The target is a GCN5 family acetyltransferase from Methanosarcina, one of a group of enzymes that transfer acetyl groups from acetyl-CoA. The site spans several strands, the loops around them and a neighbouring helical surface, and it mixes hydrophobic patches with charged side chains.

Target sequence: MIRDAIGAFLIRNWKQTEKESVMSIEDVMLPEVFRIQEEGFENQGQNELIKYSKKLRKIFYVIKSQDQVVGYSTYYIRLIPSLKGFKKISVICSISVDKSFRRNGFGEKLLKESIQEMKLNKVSSILLYVSVNNTSAVKLYEKLGFRIIKETKNICGDKRCYEMELNLI

The binder is a 73-residue minibinder with two helices, starting from this sequence: MIIKFPSKEDYIKALKIYLKENEEDRDEIIEMLEADDENGSLSPEARQMLTMHKRFLEEQIRAFREVLRELEQ

This is the structural model for those sequences.
Amino acid sequence: MIRDAIGAFLIRNWKQTEKESVMSIEDVMLPEVFRIQEEGFENQGQNELIKYSKKLRKIFYVIKSQDQVVGYSTYYIRLIPSLKGFKKISVICSISVDKSFRRNGFGEKLLKESIQEMKLNKVSSILLYVSVNNTSAVKLYEKLGFRIIKETKNICGDKRCYEMELNLI
Amino acid sequence: MIIKFPSKEDYIKALKIYLKENEEDRDEIIEMLEADDENGSLSPEARQMLTMHKRFLEEQIRAFREVLRELEQ
Repeated sequence: MIRDAIGAFLIRNWKQTEKESVMSIEDVMLPEVFRIQEEGFENQGQNELIKYSKKLRKIFYVIKSQDQVVGYSTYYIRLIPSLKGFKKISVICSISVDKSFRRNGFGEKLLKESIQEMKLNKVSSILLYVSVNNTSAVKLYEKLGFRIIKETKNICGDKRCYEMELNLI
Repeated sequence: MIIKFPSKEDYIKALKIYLKENEEDRDEIIEMLEADDENGSLSPEARQMLTMHKRFLEEQIRAFREVLRELEQ
């Protein structure tokens, strides 16, 4: 997909922050990431994860516990044009935690550590889409400072989704 | 935080490059949706995701075109 080439260009000078247990994806980690993805939905997303691991590796985050992959998140960068230039934002494409490790704070840690890195790289805001019915995820995002911007009908199957935004300034 | 360019001309050039990339991505999705219309190649979930992505790209394309129009007047 041509967007993958633009995405790689937009992060060519990406600076990585020092992190505790979050790191960028490595090829050896992909089988564990695929297992976590399959727990959450159909295999339709493996091709996207492979593309992200190759083209957007620096913003494909993995979190480990005791040398085991327990979660991951993927982002892409979007440019918003204006008369004065581009505003850079990121979008969370996916975030998932191994079913056996949920409610141990790994999702929050993934987000906190990646948000710090987004700030360093002059990302103006982070967007995400979440089902209105995913109450635990919505609460987590609100705890981290995301605000609901609008509701949309189409993104999460037949279910309504919130568009949420975190301003990074 | 605005990414700025050395000149208006450099910015217009960048806008045209990104507009073209968005248009090509949108067209690729259209081809996938048309193939699904003919032979059912996509799951309902995949089709819905691609349809939403197409709408997002259409919004992006319009935004780039509007800025280009104003800058080139």

None of these binders has been made or assayed, so every structure and binding effect is a prediction. Each variant is built on and compared with the reference, the best design so far.

According to the structural model, Q48M increases binding to the target. In the binder's second helix, Gln48 lies against target Asn154 and Gly157 and hydrogen-bonds to the Gly157 backbone. Methionine instead settles against target Ser131, Cys156 and Cys161, and the cysteines plausibly suit a flexible, nonpolar chain. Binder Thr51, Met52 and Glu59 also gain contacts. This variant becomes the reference.

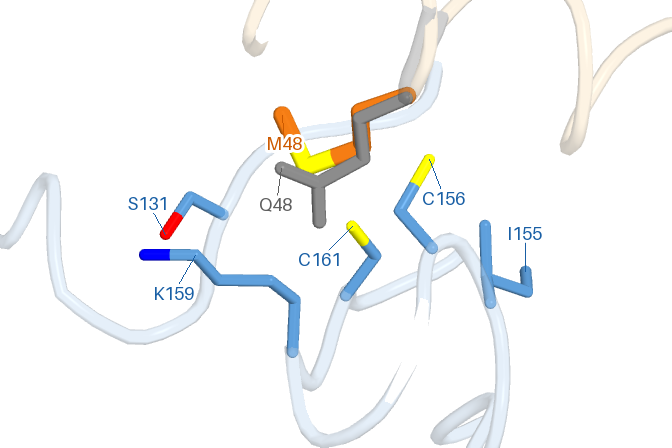
Q48M near target Ser131, Cys156 and Cys161, with the old binder overlaid on the new pose, the old side chain gray, the new one orange and target residues blue. Dashes in these pictures mark polar contacts in a single prediction; the text counts only contacts that most of the models share.

Predicted binding, given M52R, drops. Binder Met52, a turn further along, rests on target Tyr129 and Cys161. Arginine keeps Tyr129 but exchanges Cys161 for Ile155, while binder Met48 and Thr51 lose packing. A charge probably sits poorly in this largely nonpolar patch, and Met52 stays.

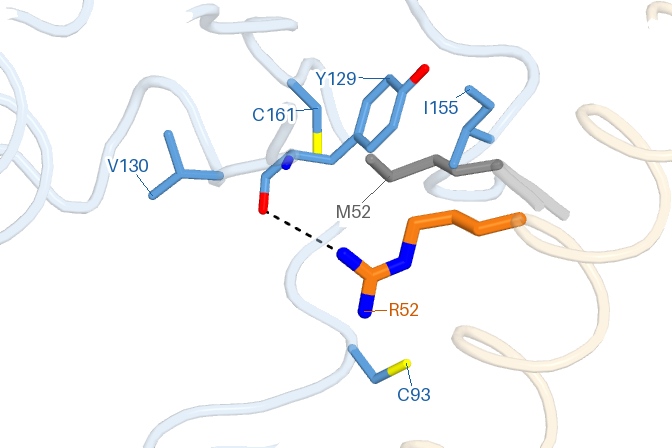
M52R beside target Tyr129, Ile155 and Cys161.

Q60D appears to improve binding in the model. Gln60, in the binder's second helix, hydrogen-bonds to the backbone of target Leu79, whereas aspartate forms a salt bridge with target Arg78. The charge pairing is a likely reason, though the pose also shifts, bringing binder Met1 to target Ser124 and binder Ile3 to target Lys88. The edit joins Q48M in the reference.

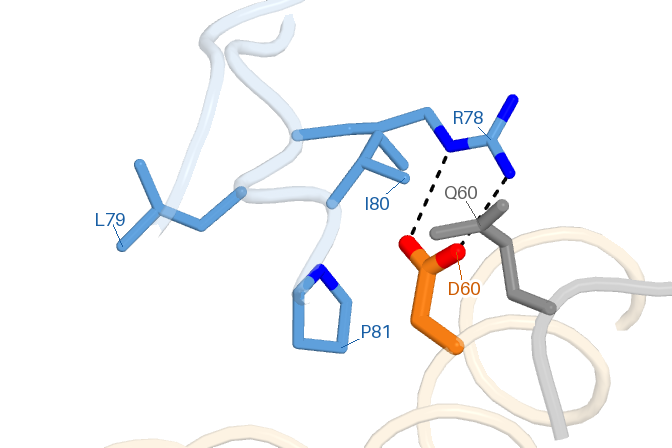
Q60D with target Arg78 and Leu79.

Consider E45N, which tends to leave computed binding alone. Neither side chain makes a lasting target contact from this spot early in the binder's second helix, so there seems little to gain or lose. The reference keeps Glu45.

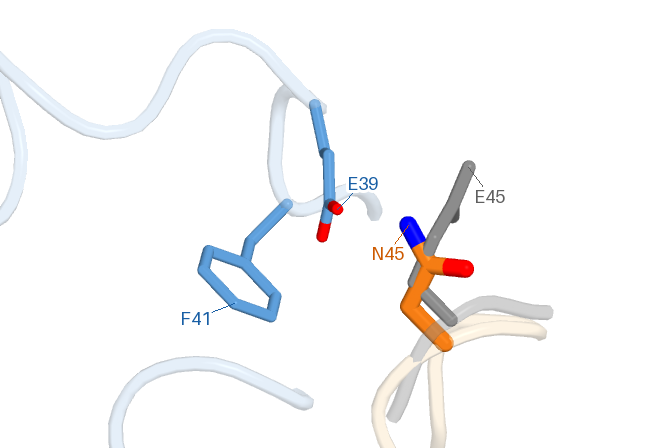
E45N shown with target Glu39 and Phe41.

The model has M49N increasing binding. Met49, in the binder's second helix, touches target Leu49 and Cys93. Asparagine gives up the leucine, keeps Cys93 and hydrogen-bonds to target Glu48, a natural partner for an amide donor. The first helix may contribute too, as binder Tyr18 and Glu21 meet target Phe9 and binder Asp25 pairs with target Lys51. The reference now carries Q48M, M49N and Q60D.

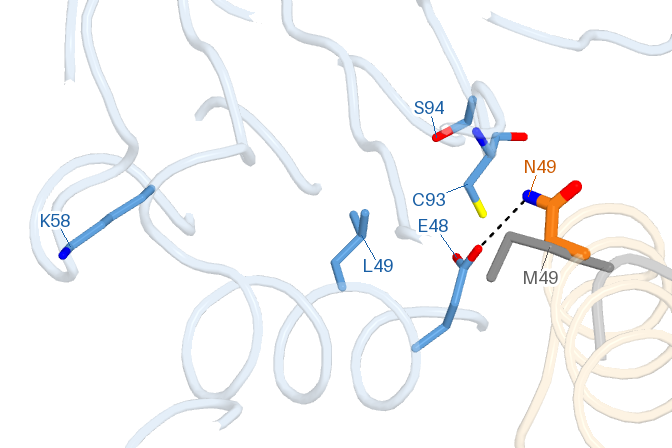
M49N among target Glu48, Leu49 and Cys93.

With Y11R, predicted binding falls steeply. Tyr11, in the binder's first helix, lies against target Gly85 and Phe86 and hydrogen-bonds to the backbone of Ser82 and Gly85. Arginine replaces all this with a hydrogen bond to the backbone of target Leu83, and the pose moves. This turn of the target seems to need tyrosine's flat ring and well-placed hydroxyl, so Tyr11 remains.

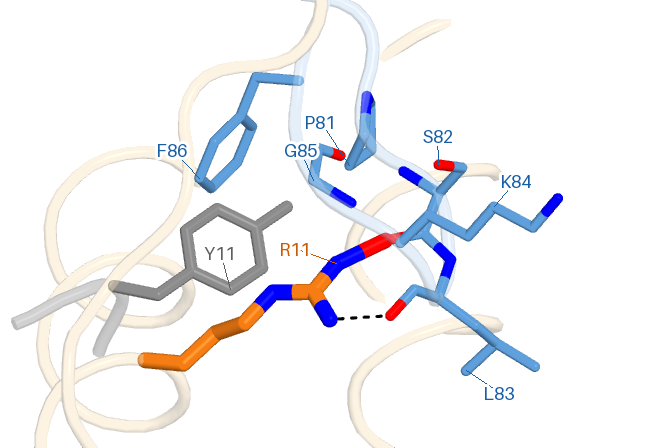
Y11R beside the target segment from Pro81 to Phe86.

H53F appears to impair modelled binding. His53, in the binder's second helix, contacts target Tyr52 and Tyr76 and hydrogen-bonds to Tyr52. Phenylalanine keeps Tyr76 and reaches target Cys93, but it has no ring nitrogen for that bond and loses Tyr52 altogether. The polarity of the ring probably matters, and the histidine is kept.

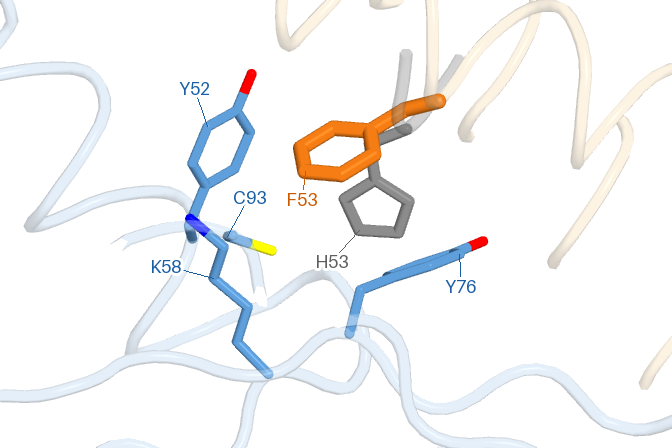
H53F with target Tyr52, Tyr76 and Cys93.

Take S43A, which leaves predicted binding about where it is. Ser43, in the loop between the binder's helices, hydrogen-bonds to target Glu38 and leans on Gln44. Alanine retains only the Gln44 contact, suggesting that the bond is worth little, perhaps because water can substitute. The reference is unchanged.

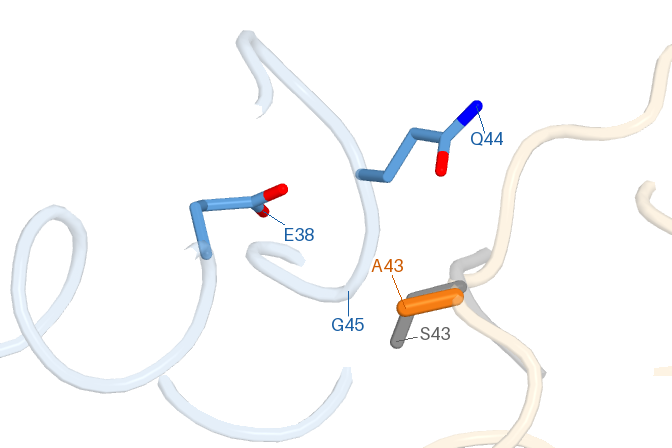
S43A near target Glu38 and Gln44.

According to the model, V67H greatly decreases binding. Val67, late in the binder's second helix, nestles against target Pro81, Ser82 and Leu83. With histidine the binder cannot be placed reliably, so there are no new contacts to interpret. A larger, polar ring may simply not fit, and Val67 stays.

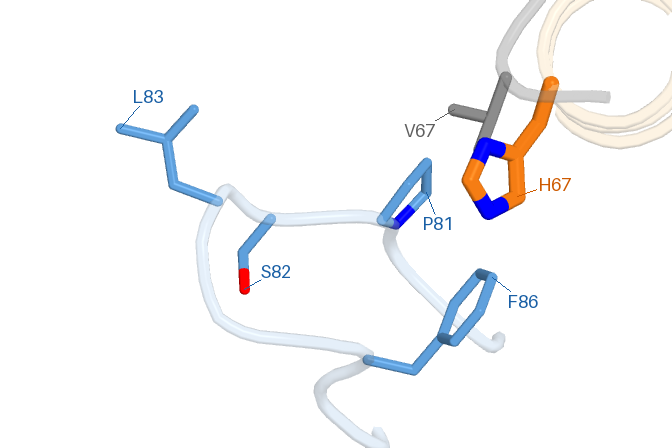
V67H with target Pro81, Ser82 and Leu83.

Computed binding, given S41K, goes down. Binder Ser41, in the connecting loop, only grazes target Asn43, Gln44 and Gly45, while lysine lies against Gln44. That local change does not explain the result, although farther away binder Tyr18 and Glu21 lose target Phe9. The edit is set aside.

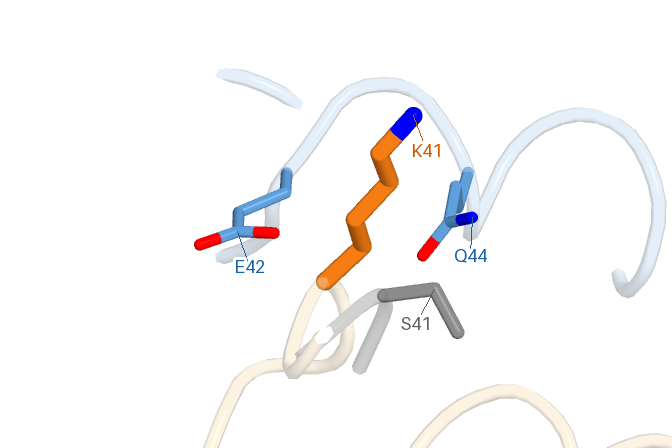
S41K near target Glu42 and Gln44, with the old binder overlaid on the new pose.

M1D appears to have no real effect on predicted binding. The binder's first residue hydrogen-bonds to target Ser124 through its own backbone, which aspartate does just as methionine does. The side chain seems incidental, and Met1 is retained.

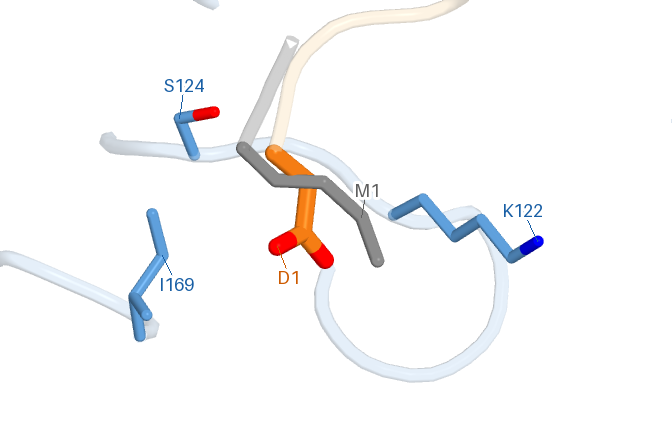
M1D with target Lys122, Ser124 and Ile169.

Consider D60F, which tends to worsen modelled binding. Binder Asp60 gives up its salt bridge to target Arg78, and the new ring packs against Arg78, Ile80, Ile89 and Leu127. The pose shifts, and binder Tyr18 leaves target Phe9 and Leu10. Since aspartate outperforms both glutamine and phenylalanine, complementing the arginine's charge seems worth more than covering nearby hydrophobic surface. Asp60 stays.

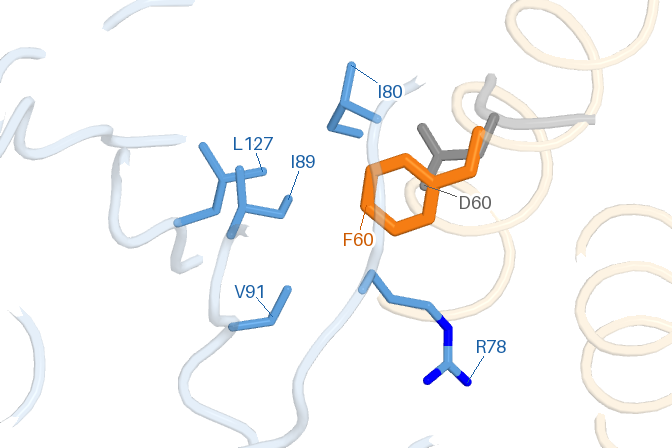
D60F among target Arg78, Ile80, Ile89 and Leu127, with the old binder overlaid on the new pose.

In the structural model, D25N leaves binding essentially unaffected. Asp25, in the binder's first helix, forms salt bridges with target Lys51 and Lys55, and asparagine still hydrogen-bonds to Lys51. A neutral polar partner is apparently enough here. The reference keeps the aspartate.

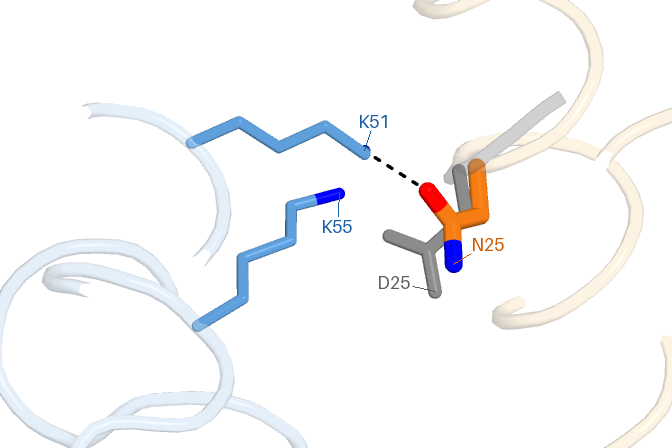
D25N with target Lys51 and Lys55.

Given Y18L, predicted binding declines. From the binder's first helix, Tyr18 spans target Phe9, Leu10, Leu79 and Phe86. Leucine holds on to Leu79 and Phe86 only, and binder Glu21 also loses Phe9. The aromatic ring's reach probably lets it bridge these separate stretches of the target, so Tyr18 is kept.

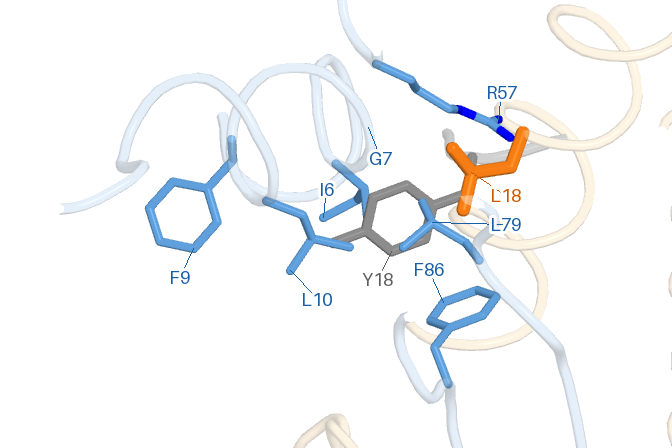
Y18L among target Phe9, Leu10, Leu79 and Phe86.

F5M appears to make little difference to computed binding. Phe5, in the binder's N-terminal loop, touches target Phe86, while methionine finds no consistent partner. Binder Ile3, Tyr11 and Tyr18 also contact Phe86, which may make this ring dispensable. The edit is not carried forward.

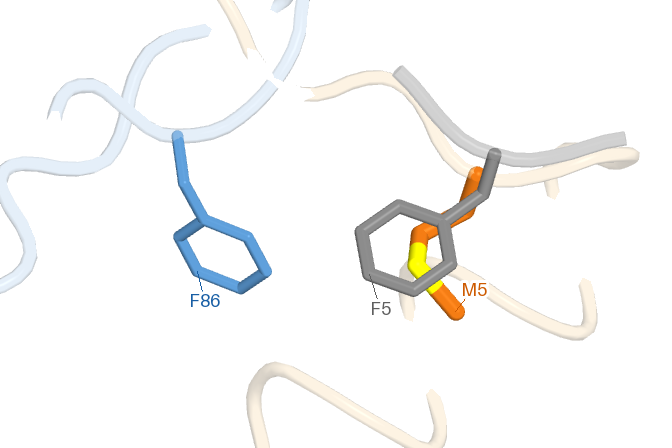
F5M with target Phe86.

Now take Y11Q, which is predicted to worsen binding severely. Glutamine still touches target Phe86, but it loses binder Tyr11's packing against target Gly85 and its hydrogen bonds to the Ser82 and Gly85 backbone. Binder Tyr18 also slips off Phe86. As with arginine, a flexible polar chain seems unable to reproduce the tyrosine's geometry, and the reference stands.

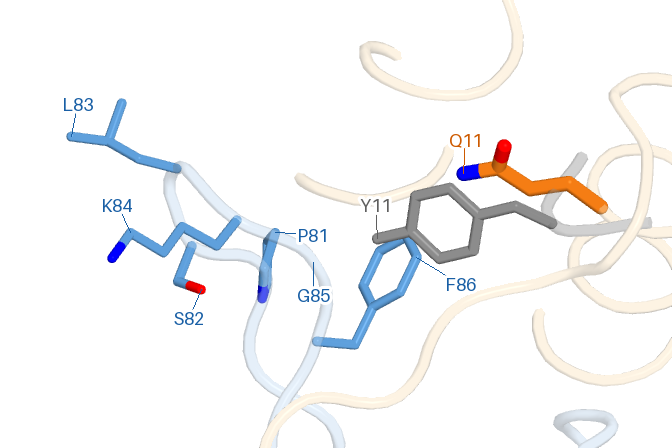
Y11Q beside target Ser82, Gly85 and Phe86.

According to the model, L50Q decreases binding. Leu50, in the binder's second helix, rests against target Glu48, which glutamine hardly brushes. Even a charged residue offers methylene groups for packing, and leucine may make better use of them. Binder Tyr18 also loses target Leu10. Leu50 remains.

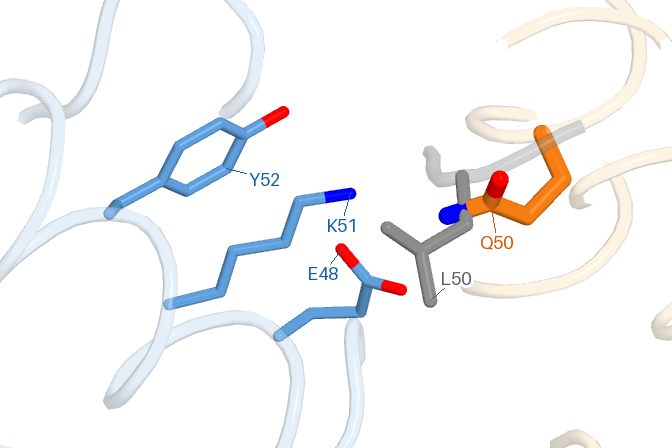
L50Q near target Glu48, Lys51 and Tyr52.

Expected binding, given N49E, drops. Binder Asn49 loses its hydrogen bond to target Glu48, while glutamate keeps target Cys93, touches Leu49 and forms a salt bridge with Lys58. The pose shifts, separating binder Asp25 from target Lys51 and Lys55. Placing an acid near Glu48 plausibly costs more than the new pairing returns, so Asn49 stays.

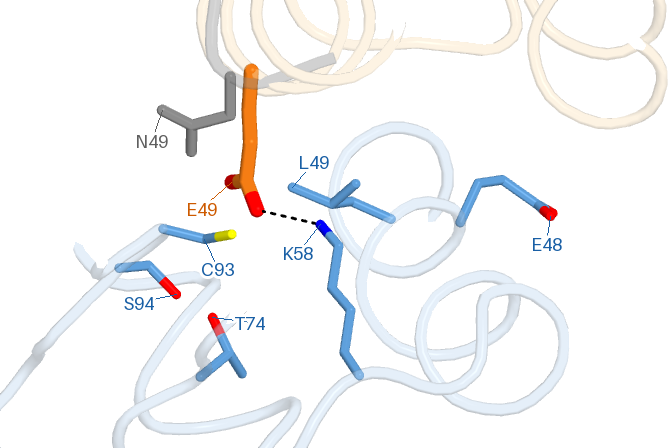
N49E among target Glu48, Leu49, Lys58 and Cys93.

The best design overall carries Q48M, M49N and Q60D. It is predicted to bind far better than the starting design, and its interface is modelled with confidence.

Final sequence: MIIKFPSKEDYIKALKIYLKENEEDRDEIIEMLEADDENGSLSPEARMNLTMHKRFLEEDIRAFREVLRELEQ

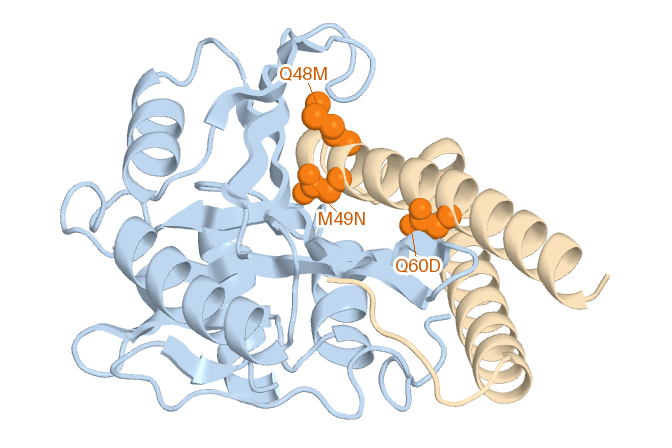
The whole final complex, with the target pale blue, the binder pale orange and the side chains that differ from the start as orange spheres.

Above all, the predictions favor a close fit around the target segment from Pro81 to Phe86. That means tyrosine at binder position 11, for packing and hydrogen bonds to the target backbone, and a compact hydrophobic residue such as valine at 67. Tyrosine at 18 extends this patch to target Phe9 and Leu10. Along the binder's second helix, they favor methionines at 48 and 52 for the surface around target Tyr129, Ile155 and Cys156, and leucine at 50. The polar positions do best when matched to a partner: asparagine at 49 for target Glu48, histidine at 53 for target Tyr52 and aspartate at 60 for target Arg78.

In the binder, the predictions argue against flexible polar replacements at 11, histidine at 67, a smaller aliphatic chain at 18, positive charge at 41 or 52, an acid at 49, glutamine at 50 and phenylalanine at 53 or 60. Positions 1, 5, 25, 43 and 45 tolerate the edits tried, even where a contact disappears. An added contact is likewise no guarantee of better predicted binding, particularly when it displaces a well-matched polar pair and moves the rest of the binder.